Q: The target is a bacterial glyoxalase-like domain protein: MIRLDHIGFVTKDIESLAGVFKALGISDITEPIENPSQKVAASFANVGDKEDVYVEILEPTRDDSPISKFLEKQGGGLHHLCFEVDNIEKTSEDLVAKGFKMIVPPEDCGAYDKNLKRDCSGITKIAFFIAADRFLVELIEKGR
The starting binder is a nanobody: EVQLVESGGGLVQAGGSLRLSCVASGITIADSTLAWYRQPPGNERDWVATINSDKTYLADSVKGRFTVSRDNAKNTLYLQMNSLEPEDTATYYCWDFDEDIWGQGTLVTVSS

Structure prediction before any mutation:
Amino acid sequence: MIRLDHIGFVTKDIESLAGVFKALGISDITEPIENPSQKVAASFANVGDKEDVYVEILEPTRDDSPISKFLEKQGGGLHHLCFEVDNIEKTSEDLVAKGFKMIVPPEDCGAYDKNLKRDCSGITKIAFFIAADRFLVELIEKGR
Amino acid sequence: EVQLVESGGGLVQAGGSLRLSCVASGITIADSTLAWYRQPPGNERDWVATINSDKTYLADSVKGRFTVSRDNAKNTLYLQMNSLEPEDTATYYCWDFDEDIWGQGTLVTVSS
Repeated sequence: MIRLDHIGFVTKDIESLAGVFKALGISDITEPIENPSQKVAASFANVGDKEDVYVEILEPTRDDSPISKFLEKQGGGLHHLCFEVDNIEKTSEDLVAKGFKMIVPPEDCGAYDKNLKRDCSGITKIAFFIAADRFLVELIEKGR
Repeated sequence: EVQLVESGGGLVQAGGSLRLSCVASGITIADSTLAWYRQPPGNERDWVATINSDKTYLADSVKGRFTVSRDNAKNTLYLQMNSLEPEDTATYYCWDFDEDIWGQGTLVTVSS
């Protein structure tokens, strides 16, 4: 099974962008939480209601953040789509076989669980790939 | 003009070591996402390693043997290859994700 989990949106100021979602009537927005290892801070705005589809609002916390160049070149904006998958290792192998370029192999990502306050014993994993037209794809396998 | 230039390839016996360099010009690698790929003879390019911020990632086939790093003062990406095996024979390329630029490659030949 595959579903859209979140859309990554890069900004200079999380609070300003969160304010836009609040003005649209979206109140389920997490507090900004830093991920020191990725040098970003993130808030998640639930735009999918009961389906729990989010906009991940990302701000760099350092000049050498992985998203800083995107911010400099594009001024901010839509950065990636993240799809939830049942088996991230298998899906990653399939994407590589179909010509996707791997950037980040499946790795543990506790920051997602922390930001969304998920009560799970399993470890959430993510991976990043780029496809044609620089379409940046994230995969997530949620810990249970 | 943005350029990536690999060097350090050569012939080495199995069990040996090599250090590959990728010197960048026209960009600053300190805040870049950079990767090493390799193309074995007659095959497609395979992902080897990524450095993204202070985090490094390695393909399973090279974990424990290879290390990726960068020297921001020299604007250079490195791949340290230890315990080389004949299966590591390939042309090694560096790649900058942000600029989508490849180097010309450097050939590594590991003899048994």
Where do they meet?

A: Structures and binding outcomes here all come from computation, not measurement. Residues are numbered sequentially along each chain, without an antibody scheme.

The target offers a hydrophobic patch of Met102, Ile103, Val104, Pro105, Ile130 and Leu136. Around it lie the positive Lys39, Lys69, Lys73, Lys101 and Arg134, and the negative Asp64 and Glu107. The nanobody meets this surface with its CDR loops and part of its framework. Each candidate carries mutations in the binder and is compared with the working design, the best so far, initially the starting sequence.

Q: Would Ser53Asn + Trp95Val + Phe97Lys be a step backward?

A: Yes, predicted binding worsens greatly, and no reliable pose emerges. In the working design, CDR2's Ser53 hydrogen-bonds to target Lys39. In CDR3, Trp95 rests against target Lys101, and Phe97 against Ile103, Ile130 and Leu136. Shrinking one aromatic and putting a charge on that greasy patch are plausible causes.

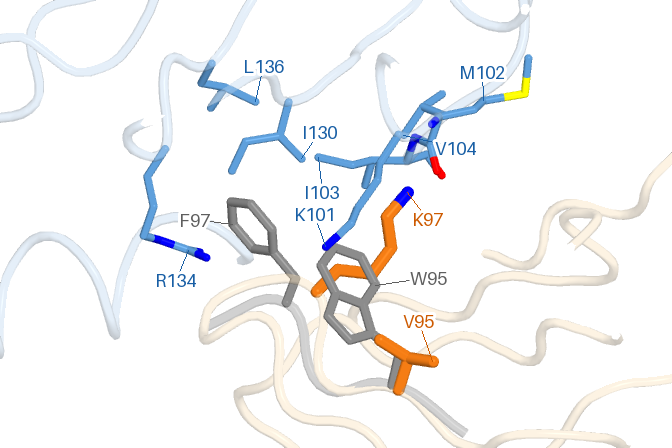
Phe97Lys and Trp95Val laid onto the earlier pose near target Lys101, Ile103 and Ile130, with old side chains gray, new ones orange and target residues blue. These views use one predicted model apiece and draw its polar contacts as dashes; the description keeps to bonds found in a majority of the models.

Q: What does Ser53Ala + Tyr57Gly do to affinity?

A: It sharply reduces predicted affinity, leaving the pose uncertain. Tyr57, in CDR2, lies across the target's Val104, Pro105 and Glu107 and hydrogen-bonds to that glutamate. Glycine can do neither job, and alanine lacks Ser53's hydroxyl, so either mutation could contribute.

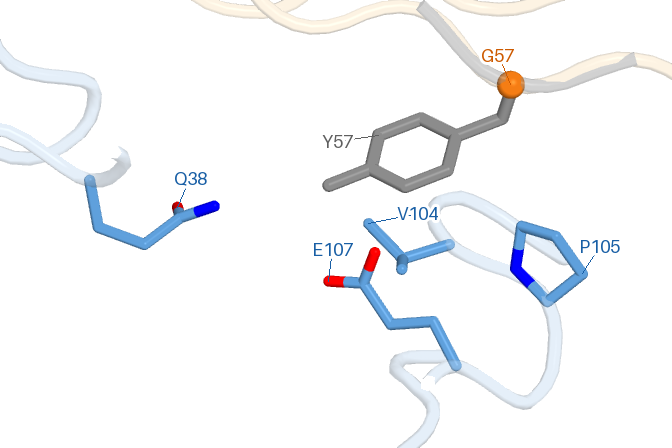
Tyr57Gly laid onto the earlier pose beside target Val104, Pro105 and Glu107.

Q: Tell me plainly whether Lys55Leu + Asp98Asn helps or harms.

A: It harms predicted binding badly, with no dependable placement. Leucine cannot keep the salt bridge from CDR2's Lys55 to target Glu107, and asparagine removes a CDR3 negative charge beside target Lys69. Poorer charge matching is a reasonable guess.

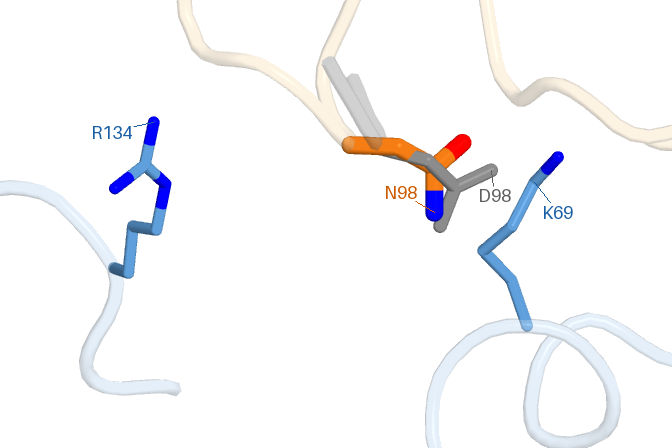
Asp98Asn with target Lys69 and Arg134.

Q: Would Thr28Ile + Ala30Leu + Asp100Asn compromise the hold?

A: Yes, the predicted hold weakens. In CDR1, Ile28 gains a backbone hydrogen bond to target Lys69, while position 30 still has no lasting contact. CDR3's Asp100 pairs with the target's Lys101 and Arg134, but neutral asparagine only grazes Arg134. That loss may outweigh the gains, which include a backbone bond from binder Asp98 to Arg134.

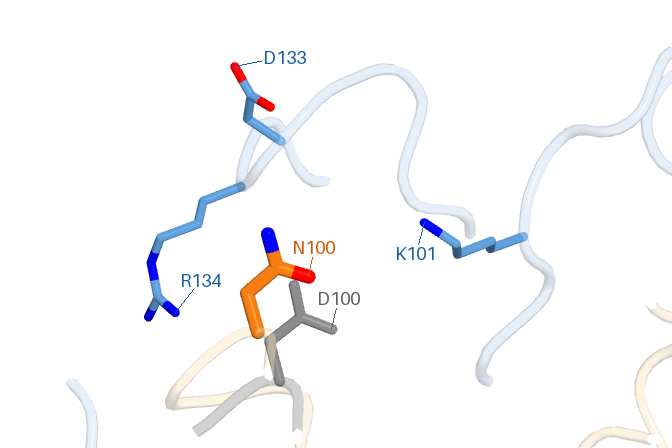
Asp100Asn with target Lys101, Asp133 and Arg134.

Q: Would Lys55His + Tyr57Ile + Asp100Lys tighten or loosen the grip?

A: Loosen it, in the prediction, and the binder sits differently. His55 meets the target's His79 and Leu136 instead of Glu107, Ile57 retains only Val104, and Lys100 finds no steady partner. Reversing a charge beside the target's positive Lys101 and Arg134 probably contributes.

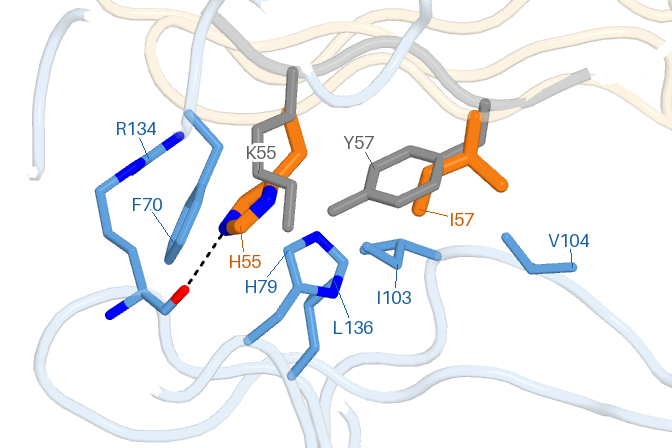
Tyr57Ile and Lys55His near target His79, Val104 and Leu136, with the old binder laid onto the new pose.

Q: Is Thr33Trp + Tyr57Lys predicted to be the better binder?

A: No, far worse, with no trustworthy pose. CDR1's Thr33 just brushes target Ile103, and tryptophan may be too bulky there. Lysine could in principle pair with target Glu107, but lacks the flat ring that covers Val104 and Pro105.

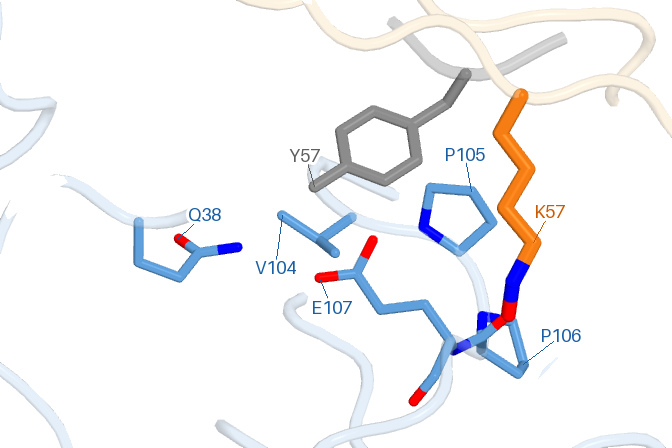
Tyr57Lys with target Val104, Pro105 and Glu107.

Q: Would Thr50Ser + Tyr57Phe + Asp100Val set the binder back?

A: Yes, a long way in the prediction, and the pose is unresolved. CDR2's Thr50 touches target Ile103 and hydrogen-bonds to its backbone; serine keeps the hydroxyl but loses a methyl. Phenylalanine drops the hydroxyl facing target Glu107, and valine cannot form Asp100's salt bridges. These modest losses may add up.

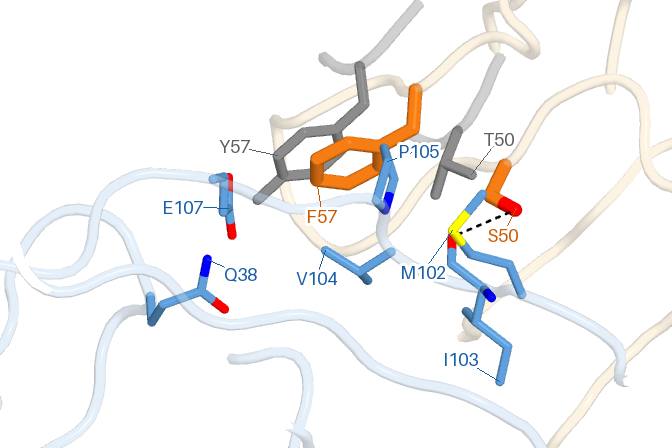
Tyr57Phe and Thr50Ser with target Ile103, Val104, Pro105 and Glu107.

Q: How does Asp54Ser + Tyr57Phe + Asp98Trp affect affinity?

A: Predicted affinity falls, and the placement is doubtful. CDR2's Asp54 sits near the target's like-charged Asp64 but also pairs with Lys39, so serine would remove an attraction along with a repulsion. Position 57 again loses its hydroxyl, and tryptophan replaces an acid beside target Lys69.

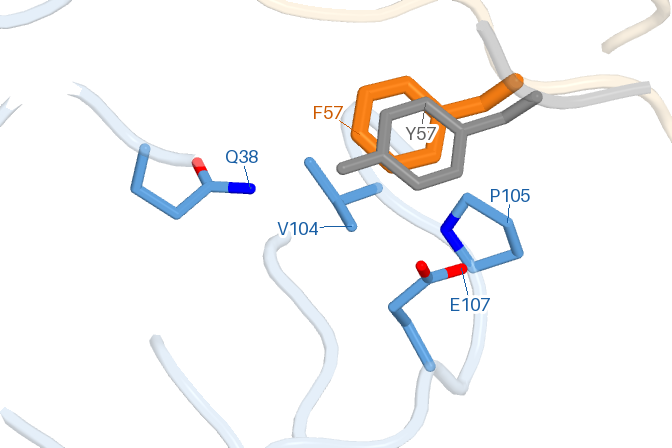
Tyr57Phe with target Gln38, Val104, Pro105 and Glu107.

Q: Does Ser32Asp + Ser53Ala help or harm?

A: It helps predicted binding and becomes the working design. In CDR1, Ser32's hydrogen bond to target Lys69 becomes a salt bridge. Ala53 gives up target Lys39 and nestles against Gln38 and Pro66. Binder Asn52 gains a hydrogen bond to Gln38, and binder Glu99 a salt bridge to Lys69.

There are costs: binder Asp100 loses target Lys101, and binder Asp31 leaves Lys69 and lies near target Asp64. Better charge pairing around Lys69 may explain the gain, though neither mutation is isolated.

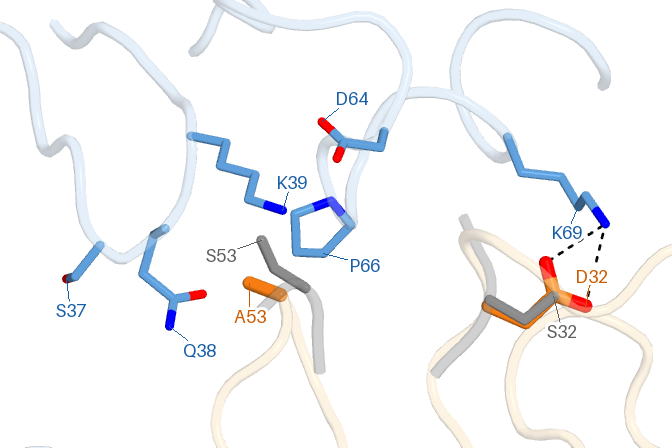
Ser53Ala and Ser32Asp with target Gln38, Lys39, Pro66 and Lys69.

Q: Is Ala53Leu + Tyr57Arg + Asp98His likely to compromise the hold?

A: Yes, severely in the prediction, and the pose shifts. Leu53 only skims the target's Ser37 and Gln38, while Arg57 pairs with Glu89 instead of bonding to Glu107. His98 reaches target Lys69, but binder Thr28 and Asp32 lose contacts there. The new salt bridge apparently cannot repay the displacement.

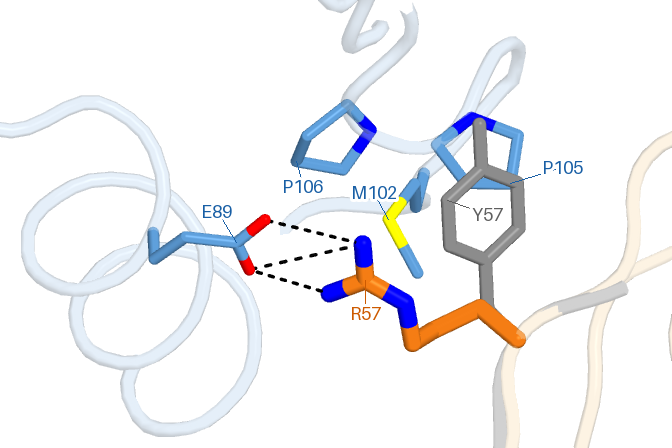
Tyr57Arg near target Glu89, Met102 and Pro105, with the old binder laid onto the new pose.

Q: Would Asn52Ile + Lys55Glu tighten or loosen things?

A: The modelled grip loosens. Ile52 trades a hydrogen bond to target Gln38 for contact with Pro66. Glu55 bonds to target Ser37 but cannot pair with Glu107, and binder Tyr57 loses its bond to Glu107 too. An acid probably suits that neighborhood poorly.

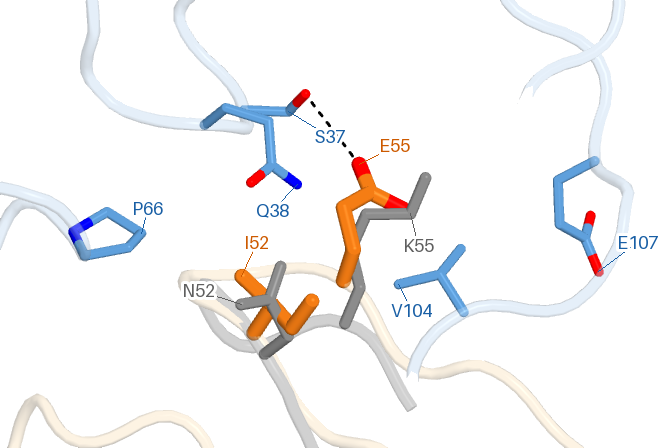
Asn52Ile and Lys55Glu with target Ser37, Gln38, Pro66 and Glu107.

Q: Is Asp54Tyr + Lys55Tyr predicted to bind better?

A: No, much worse, without a convincing pose. These neighbors form salt bridges with the target's Lys39 and Glu107 respectively. Bulky, neutral rings would erase that complementary charge pattern.

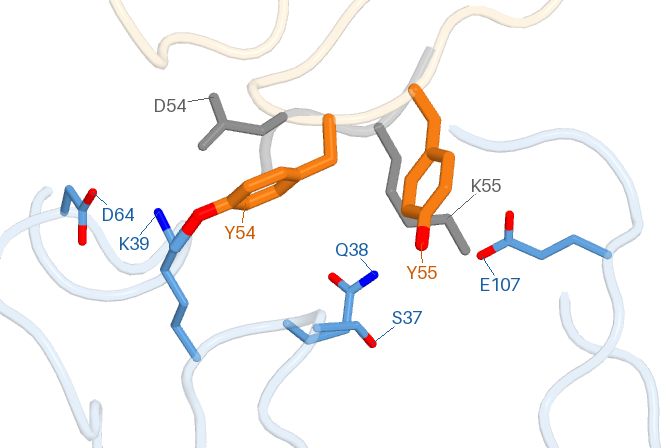
Asp54Tyr and Lys55Tyr with target Lys39, Asp64 and Glu107.

Q: Would Tyr57Gln + Phe97Tyr be a step backward?

A: Yes, a large predicted one, with the pose left uncertain. Glutamine can hydrogen-bond but has no ring to lay over the target's Val104 and Pro105. Tyr97 keeps its ring and adds a hydroxyl near target Ile103, Ile130 and Leu136. Their effects cannot be separated here.

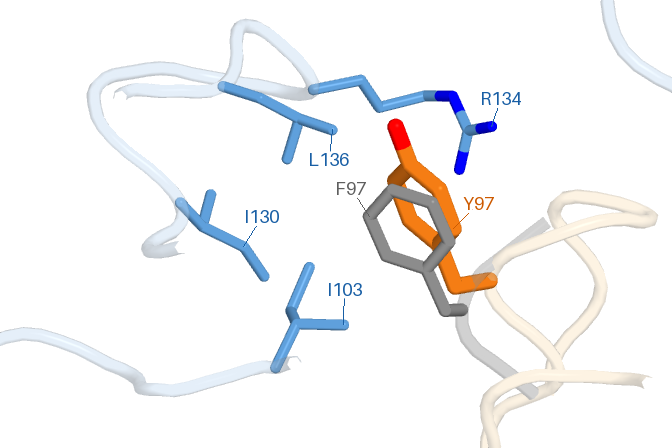
Phe97Tyr with target Ile103, Ile130, Arg134 and Leu136.

Q: What happens to affinity with Tyr57His + Glu99Tyr + Asp100Ser?

A: It drops steeply in the prediction, and no pose is credible. CDR3 loses the acids that pair with the target's Lys69, Lys73 and Arg134. Histidine also offers a smaller, more polar ring to target Val104 and Pro105. Either loss could matter.

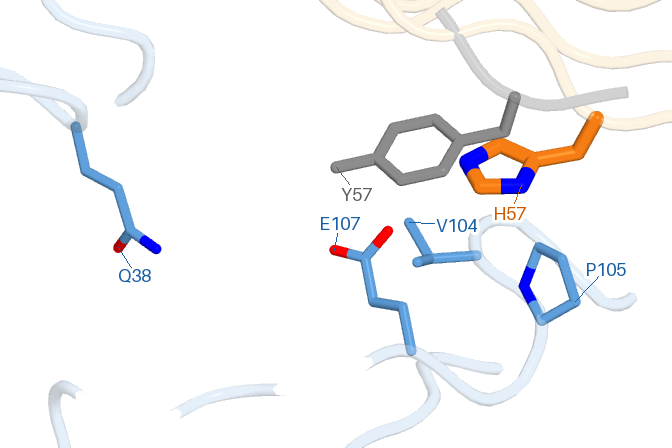
Tyr57His with target Val104, Pro105 and Glu107.

Q: Plainly, does Tyr57Leu + Phe97Tyr + Glu99Asp help or harm?

A: It does heavy harm to predicted binding, leaving no settled pose. Leucine is hydrophobic but cannot hydrogen-bond to target Glu107. Asp99 keeps its charge with less reach toward target Lys69 and Lys73, and Tyr97's share remains unclear.

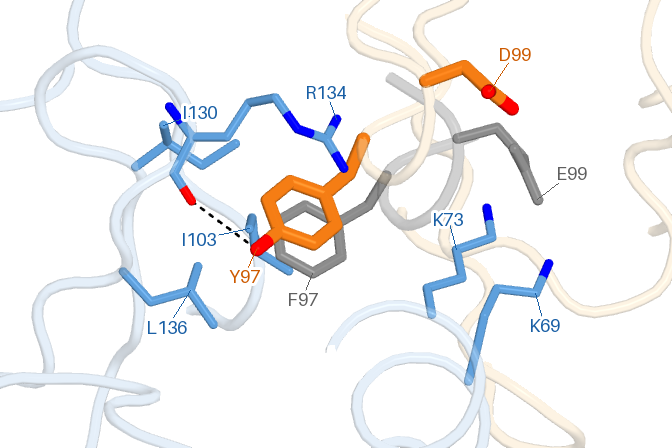
Phe97Tyr and Glu99Asp with target Lys69, Lys73, Ile103 and Ile130.

Q: Would Lys55Asn + Phe97Tyr + Glu99Asp compromise the hold?

A: Yes, it is predicted to weaken. Asn55 exchanges the salt bridge to target Glu107 for a bond to Ser37's backbone. Asp99 keeps target Lys73 but loses Lys69, consistent with its shorter reach, and binder Thr28 and Asp32 also lose contacts with Lys69. Tyr97 preserves phenylalanine's contacts except target Leu136, so the missing salt bridges look more suspect.

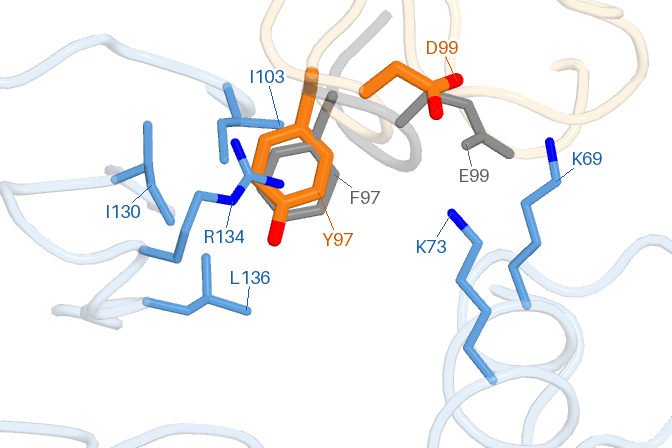
Phe97Tyr and Glu99Asp beside target Lys69, Lys73, Arg134 and Leu136.

Q: Would Lys55Glu + Phe97Tyr tighten or loosen the grip?

A: Loosen it greatly, as modelled. Glu55 touches target Ser37 and forfeits Glu107. Tyr97 stays on target Ile103 and Ile130 and keeps its backbone bond to Arg134. Binder Tyr57 gains a bond to target Gln38 as Asn52 loses one, and CDR1 loses contacts with Lys69. The charge reversal may unsettle the wider interface.

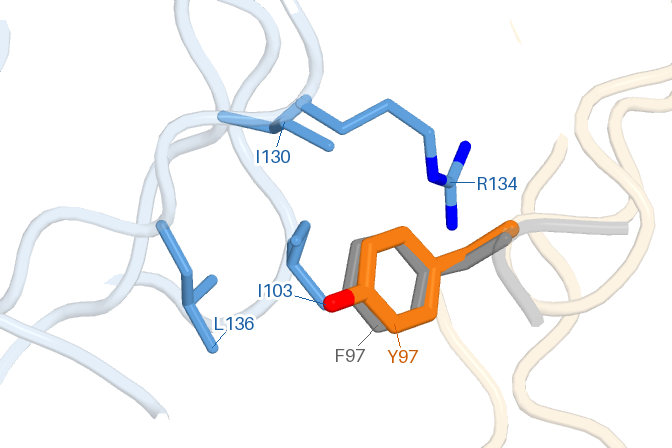
Phe97Tyr among target Ile103, Ile130, Arg134 and Leu136.

Q: Is Asp31Ser + Phe97Tyr + Asp98Thr predicted to be the better binder?

A: Yes, predicted better, and it becomes the working design. Ser31 still touches target Asp64, now without a like charge. Thr98 settles against target Lys69, which Asp98 had been only brushing. Tyr97 loses target Leu136 but retains Ile103, Ile130 and Arg134. Relieved repulsion and closer packing are plausible reasons. Tyrosine evidently can fit here, though nothing shows that it helps by itself.

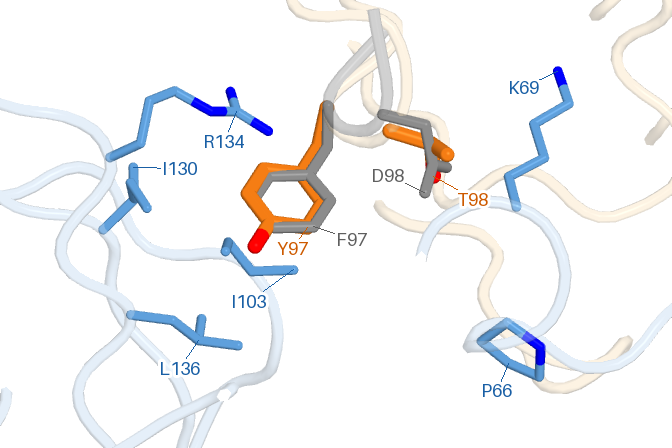
Phe97Tyr and Asp98Thr with target Lys69, Ile103, Ile130 and Arg134.

Q: Which design is best overall?

A: That last candidate, carrying Asp31Ser + Ser32Asp + Ser53Ala + Phe97Tyr + Asp98Thr. It is predicted to bind far better than the start, with a confidently modelled interface.
Its sequence is: EVQLVESGGGLVQAGGSLRLSCVASGITIASDTLAWYRQPPGNERDWVATINADKTYLADSVKGRFTVSRDNAKNTLYLQMNSLEPEDTATYYCWDYTEDIWGQGTLVTVSS

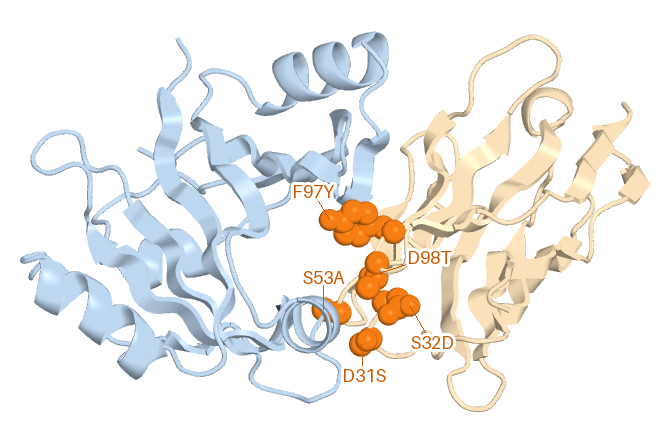
The whole final complex, with the target pale blue, the binder pale orange and side chains that differ from the start as orange spheres.

Q: What does this target want from a binder?

A: The predictions favor aromatic cover for its hydrophobic patch: binder Tyr57 on Val104 and Pro105, Trp47 on Met102 and Pro105, and Trp95 and a ring at 97 on Ile103 and Ile130. Binder Tyr37 and Thr50 add hydrogen bonds to the target's backbone.

Around that patch, they favor matched charges: binder Asp32 and Glu99 for Lys69, Glu99 also for Lys73, Asp100 for Arg134, Asp54 for Lys39, and Lys55 for Glu107. Small neutral residues suit binder positions 31, 53 and 98 in the best design.

They argue against replacing binder Tyr57, Lys55 or Asp100, since every candidate doing so fares worse, and perhaps against shortening Glu99 or leaving an unpaired acid beside target Asp64. Because the mutations always come in groups, these preferences for single positions remain inferences.